The starting design was a 63-residue minibinder that laid two helices against a bacterial MarR family winged helix-turn-helix transcriptional regulator.

Target sequence: MYKPLLDKIGVTYPQYLALLVLWEHGRVSVKKMGELLYLDSGTLTPMLKRMQEQGLVICERSQEDERVVLVSLTEKGASLRDKA

Starting binder: SSKKEILARAAIALLYMIKKLEKEGSKEAKKLIKFLEPIYRKLFRELLEIEEEEEEEEEEEEQ

Modelled complex:
């Protein structure tokens, strides 16, 4: 039950890595996040959707190009930075 | 829990090394990145699988 810091904030290690990218870079596309984390979108998309269901991020299609999915922090996701 | 922490630390260390090599940008660094990237991705996927199994066990509780 008691993992270190991550159990206190309720995220997994993969989710934490995605948060680190967003805390540093702000709003990014899924493609850019994959470049920064060296992962493909097939690995990232399901994880990001679960993070959205948990209220940590918002995934939106770009109004300029529907093929682009943008990821940003919610207030909840942004607030976890201080606890980490 | 210890196994999951070891995998996470290994994946994070590999990511950090890959990011450092990318900043160097040499041809030798790029070759090493190509070698390390699949290892990192495998560790990351293993970590995800462990955490998905843990979530499924928690969800199988009644209600």

Binder Leu15, Ile18 and Glu22 from the first helix, and Glu37, Tyr40 and Arg41 from the second, gathered around Tyr38 in a target loop. Further along, binder Phe44 lay against a largely hydrophobic patch formed by target Pro14, Leu17, Leu39, Thr43 and Met47. All structures and binding effects here were computed, and would need experiments to confirm them.

Each mutant was made from and compared with the parent, meaning the best design up to that point. Below, residues are the binder's unless marked as the target's.

The first mutant combined Lys4 to Arg with Lys19 to Phe. Lys4 had grazed target Tyr13, and Lys19 had hydrogen-bonded to the backbone of target Leu36. Versus the parent, this was probably the weaker binder. Phe19 rested on target Val21 and Leu36 without that bond, while Arg4 met target Tyr13 but came close to target Lys3. Either the lost bond or the charge repulsion could have been responsible.

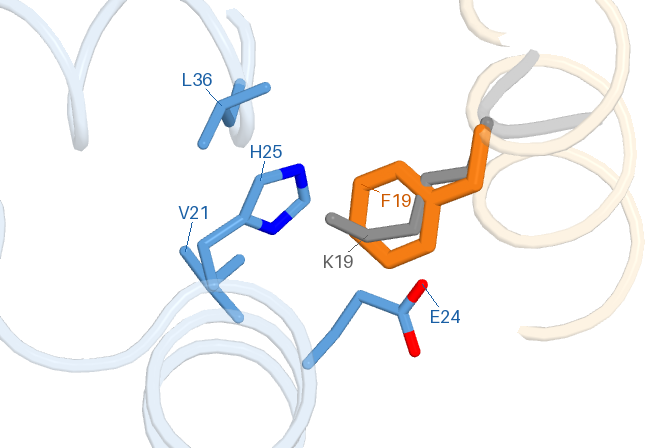
Lys19 to Phe near target Val21, Glu24, His25 and Leu36, with the old side chain overlaid in gray, the new one in orange and target residues in blue. These views use one predicted model apiece and draw its polar contacts as dashes; a bond that most other predictions lack is treated as absent in the text.

Lys19 to Val changed that same hydrogen bond donor on its own. Against the target, it was predicted to perform worse than the parent. Valine only brushed target Tyr38, suggesting that a short, nonpolar side chain could not replace lysine's reach to the target backbone.

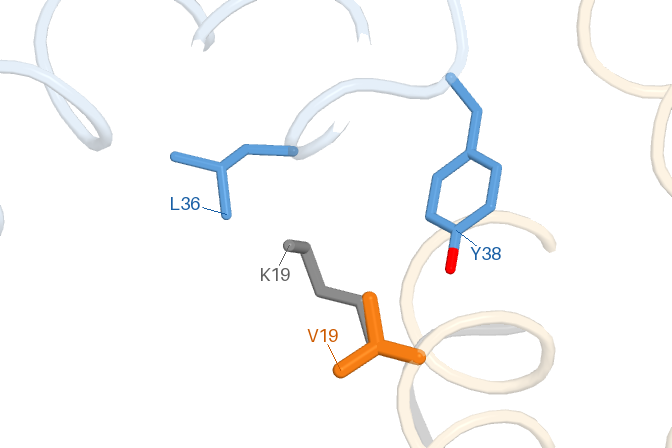
Lys19 to Val, with target Leu36 and Tyr38.

Arg41 to Trp replaced a residue that hydrogen-bonded to the backbone of target Tyr38. For this mutant, binding probably deteriorated sharply. The binder could not be placed reliably, so there were no new contacts to interpret. A bulky indole was plausibly a poor substitute for arginine's flexible, polar reach.

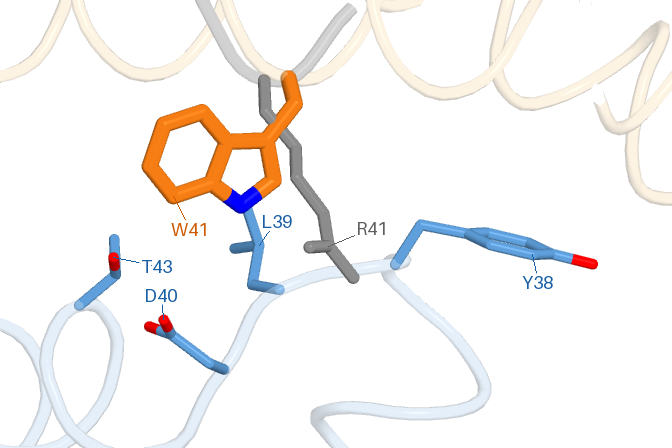
Arg41 to Trp beside target Tyr38, Leu39, Asp40 and Thr43.

Glu59 to Arg reversed a charge near the binder's C-terminus, where the glutamate had no lasting contact with the target. Essentially no effect on affinity was expected. Arginine found no stable partner either, and the parent was retained.

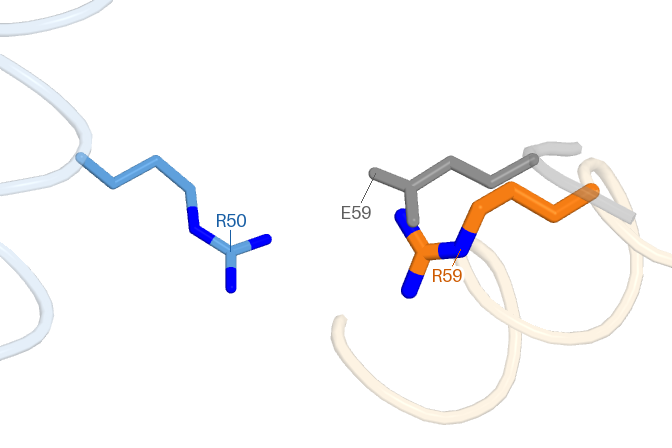
Glu59 to Arg, shown with target Arg50.

Arg41 to His came with Leu47 to Pro, altering the backbone bond to target Tyr38 and a contact with target Pro14, respectively. Predicted binding went down steeply, and no dependable complex emerged. Histidine may have been too short, and proline may have disrupted the second helix, but their effects could not be separated.

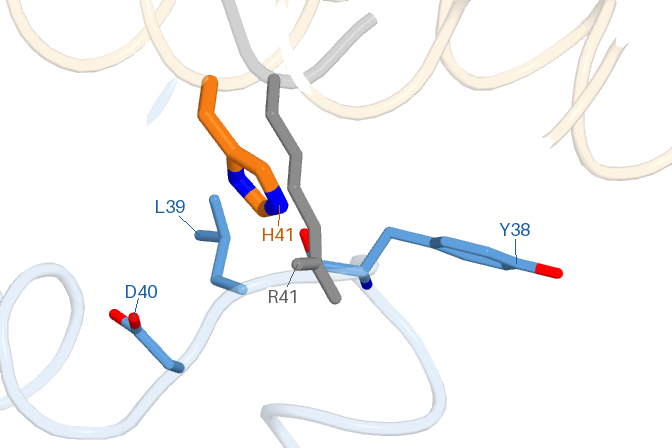
Arg41 to His next to target Tyr38, Leu39 and Asp40.

Glu55 to Gln removed the charge from a residue salt-bridged to target Arg50. The mutant was probably as good a binder as the parent, and was not carried forward. Glutamine hydrogen-bonded to the same arginine, so a neutral polar partner seemed sufficient.

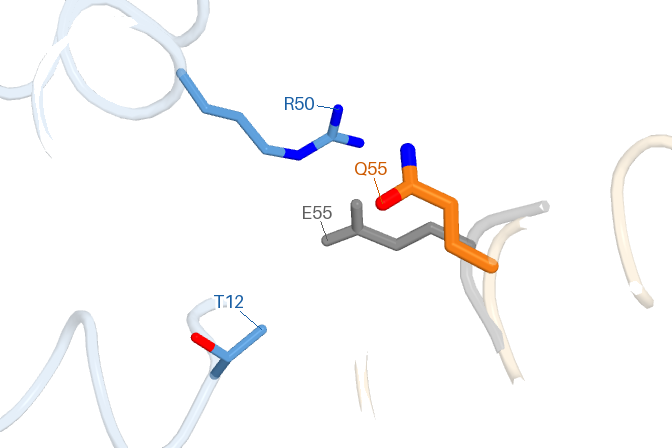
Glu55 to Gln, with target Thr12 and Arg50.

Glu37 to Phe put an aromatic ring where glutamate had leaned on target Tyr38. In the prediction, it performed worse than the parent. Phenylalanine still touched that tyrosine, and Lys19 and Glu22 gained contact with it, so the contacts did not explain the decline.

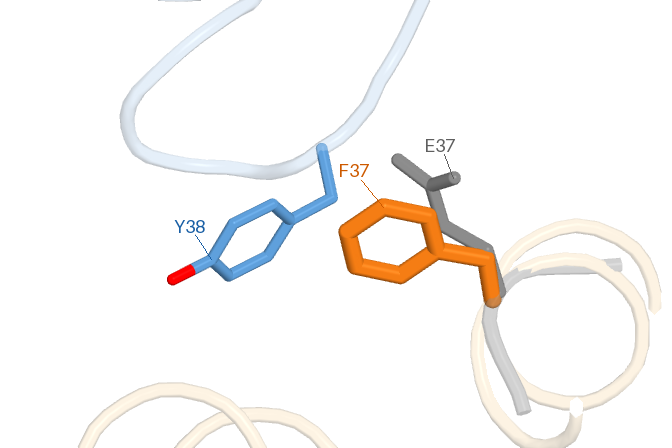
Glu37 to Phe alongside target Tyr38.

Glu5 to Gln was paired with Ile18 to Lys. Glu5 had skimmed target Tyr13, while Ile18 had sat against target Tyr38. Binding probably deteriorated. Gln5 contacted target Lys3 and Lys18 bonded to the backbone of target Glu35, but Lys19 and Tyr40 lost their bonds to the target backbone. The new interactions may have cost more than they supplied.

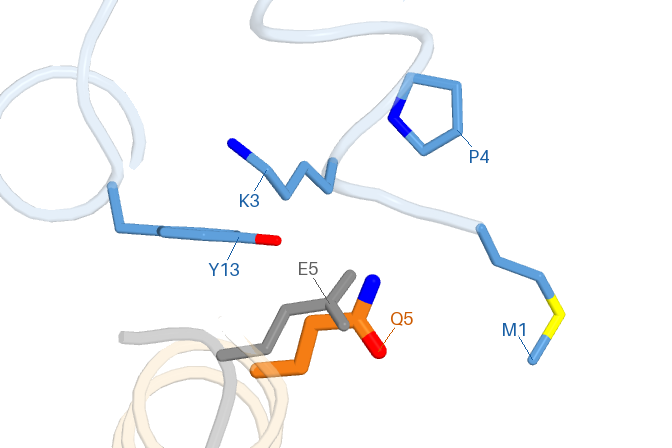
Glu5 to Gln near target Met1, Lys3, Pro4 and Tyr13.

Leu15 to Trp enlarged a first-helix residue that lay against target Leu37 and Tyr38. The expected effect on affinity was beneficial, and this mutant became the parent. Tryptophan kept those contacts, extended to target Leu17, Leu20 and Val21, and hydrogen-bonded to the backbone of target Leu36. Lys19 gave up its own bond there and formed a salt bridge with target Glu24. The indole apparently suited a hydrophobic surface that leucine had only partly covered, while also offering a hydrogen bond donor.

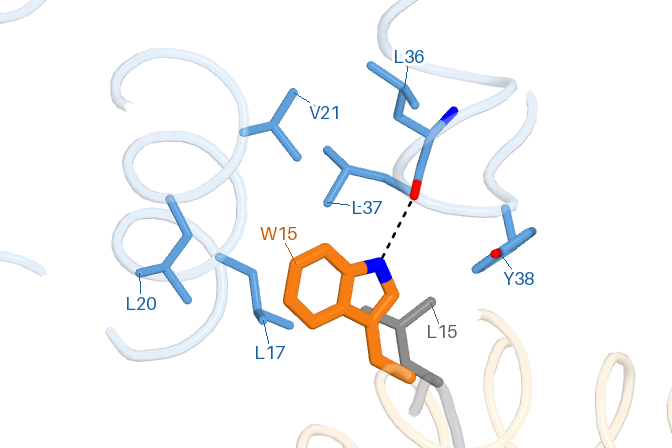
Leu15 to Trp among target Leu17, Leu20, Val21, Leu36, Leu37 and Tyr38.

Trp15 to Tyr with Glu51 to Gln changed that indole and a second-helix residue touching target Thr12. Computed binding went down. Gln51 kept its contact, but Tyr15 no longer reached target Leu20 and Val21 or bonded to target Leu36. The smaller ring was the likelier cause, although neither mutation was tested alone.

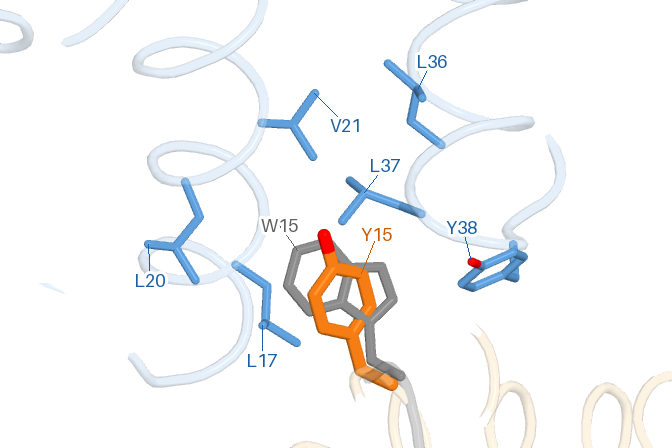
Trp15 to Tyr, with target Leu17, Leu20, Val21, Leu36, Leu37 and Tyr38.

Glu37 to Val was combined with Glu49 to Arg. Glu37 had rested on target Tyr38, whereas Glu49 had no persistent target contact. Versus the parent, this was probably the stronger binder, and both mutations were kept. Val37 stayed against the tyrosine and Arg49 remained unengaged. A compact nonpolar neighbor may have suited the ring, or reducing the binder's negative charge may have helped; the contacts did not settle it.

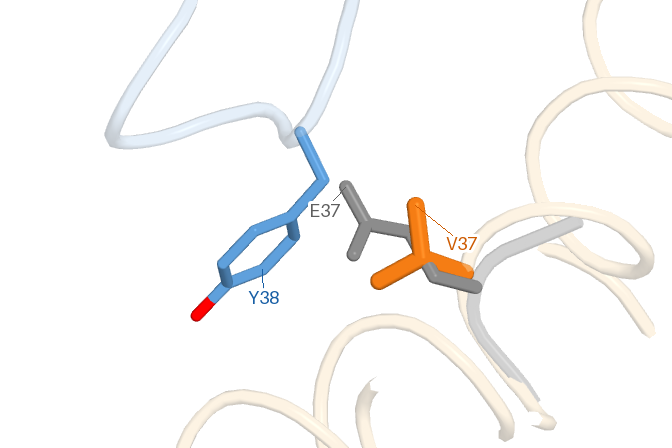
Glu37 to Val beside target Tyr38.

Ile6 to Ala trimmed a first-helix residue with no regular partner on the target. It was predicted to perform on par with the parent, which stayed in place. Alanine was similarly uninvolved, as expected for a position outside the interface.

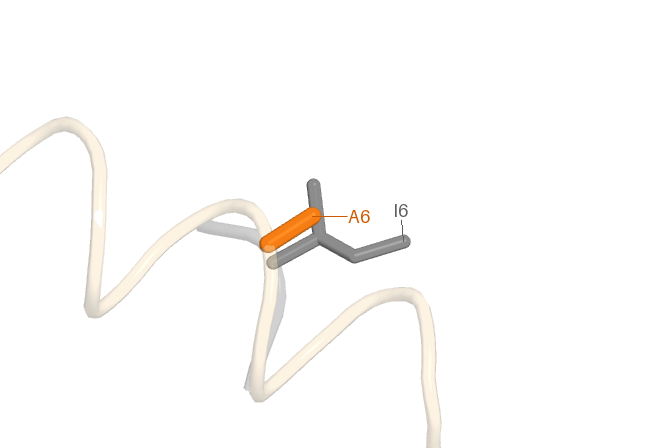
Ile6 to Ala, with no target residue near enough to show.

Glu5 to Tyr came with Arg41 to Met. Glu5 had lightly touched target Lys3 and Tyr13, and Arg41 had bonded to the backbone of target Tyr38. Binding probably deteriorated a great deal. Both new side chains made only glancing contact, and Trp15 and Lys19 no longer lay against target Tyr38. Methionine's side chain could not supply arginine's hydrogen bond, a likely contributor given the earlier Arg41 mutants.

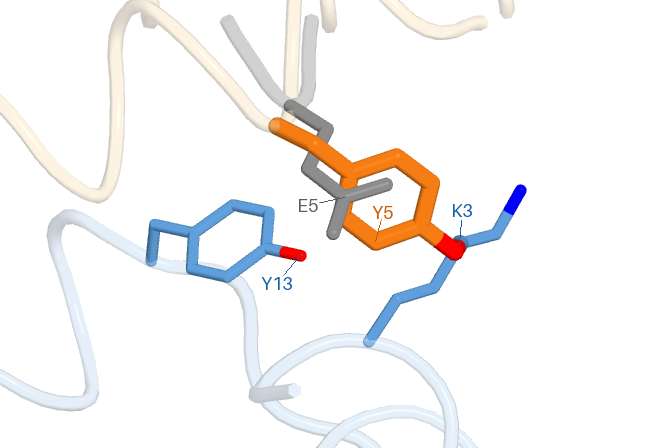
Glu5 to Tyr near target Lys3 and Tyr13.

Ile18 to Val and Tyr40 to Phe each trimmed a neighbor of target Tyr38; Tyr40 had also touched target Leu37 and bonded to its backbone. The modelled effect on affinity was detrimental. Both replacements kept their nonpolar contacts, and Phe40 added target Leu17, but the backbone bond disappeared. That pointed to the missing hydroxyl, without excluding a cost from the shorter valine.

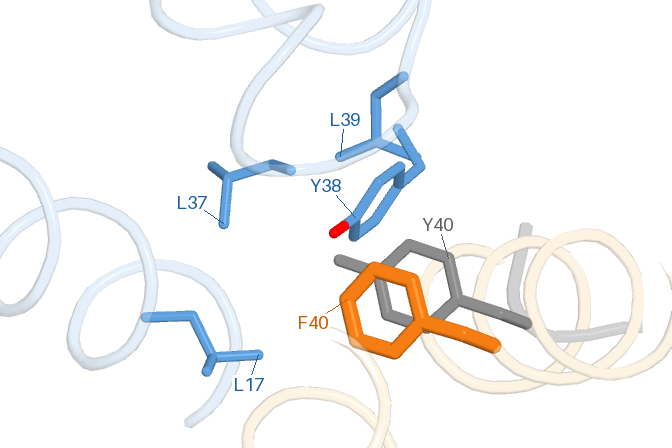
Tyr40 to Phe among target Leu17, Leu37, Tyr38 and Leu39.

Ala8 to Gly and Arg9 to Tyr changed adjacent first-helix positions. Ala8 had sat on target Tyr13, and Arg9 had only grazed target Met1 and Tyr2. Predicted binding went up, making this the new parent. Tyr9 settled against target Tyr2. Gly8 scarcely reached target Tyr13, but Glu5 and Ile12 now engaged that ring, Glu5 with a hydrogen bond. The added aromatic contact, the room left by glycine, or both may have helped.

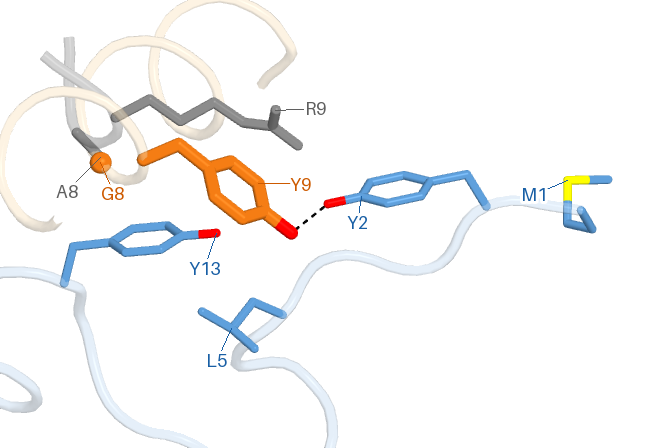
Ala8 to Gly and Arg9 to Tyr, with target Met1, Tyr2, Leu5 and Tyr13.

Lys19 to His replaced a lysine that, in this parent, bonded to the backbone of target Leu36 and lay along target Tyr38. The mutant was probably the weaker binder. His19 made only a backbone hydrogen bond to target Tyr38, and the salt bridge from Glu51 to target Arg50 was lost. As with phenylalanine and valine, lysine's length and charged tip seemed hard to replace.

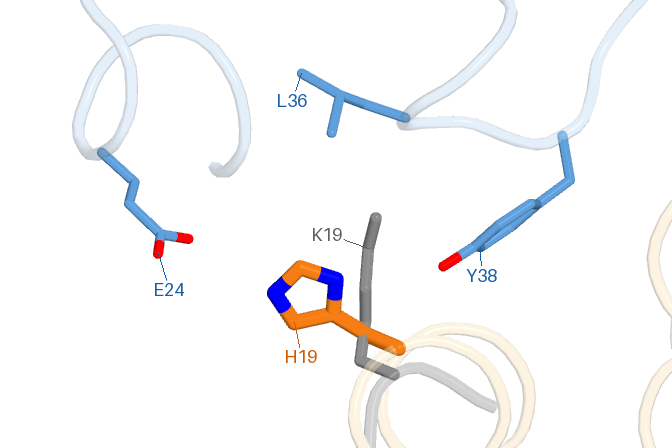
Lys19 to His near target Glu24, Leu36 and Tyr38.

The best design overall carried Leu15 to Trp, Glu37 to Val, Glu49 to Arg, Ala8 to Gly and Arg9 to Tyr. It was predicted to bind far better than the starting design, with a confidently modelled interface.

Final binder: SSKKEILGYAAIALWYMIKKLEKEGSKEAKKLIKFLVPIYRKLFRELLRIEEEEEEEEEEEEQ

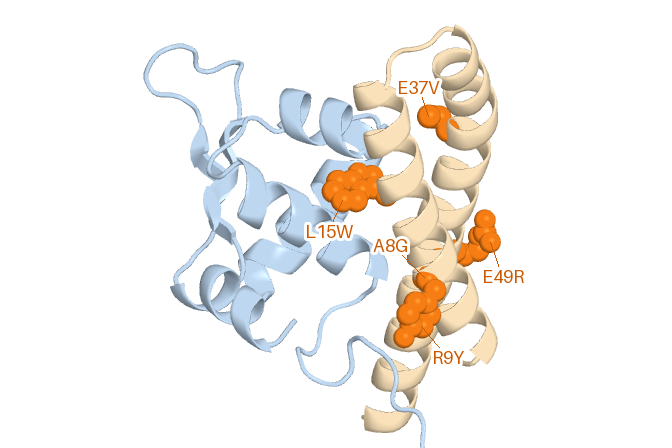
The final complex, with the target in pale blue, the binder in pale orange and side chains that differ from the start as orange spheres.

Taken together, the predictions favored a binder that covered the target's hydrophobic surface while hydrogen-bonding to the backbone of target Leu36, Leu37 and Tyr38. Tryptophan at position 15 did both, and was the only improvement traced to a single mutation. The preferred set also included long, positive donors at Lys19 and Arg41 and a hydroxyl-bearing ring at Tyr40. Ile18, Glu22 and a compact Val37 surrounded target Tyr38. Phe44, Leu47 and Leu48 supplied nonpolar cover around target Pro14, though none was tested alone. Gly8 and Tyr9 were favored as a pair near target Tyr13 and Tyr2, while positions 6, 55 and 59 tolerated the changes tried.

The predictions argued most strongly against replacing Arg41, since every mutant lacking it fared far worse. They also disfavored replacing Lys19 or putting phenylalanine at 37. On the less certain evidence of paired mutations, they warned against a smaller ring at 15, lysine at 18, losing the hydroxyl at 40, and proline within the second helix.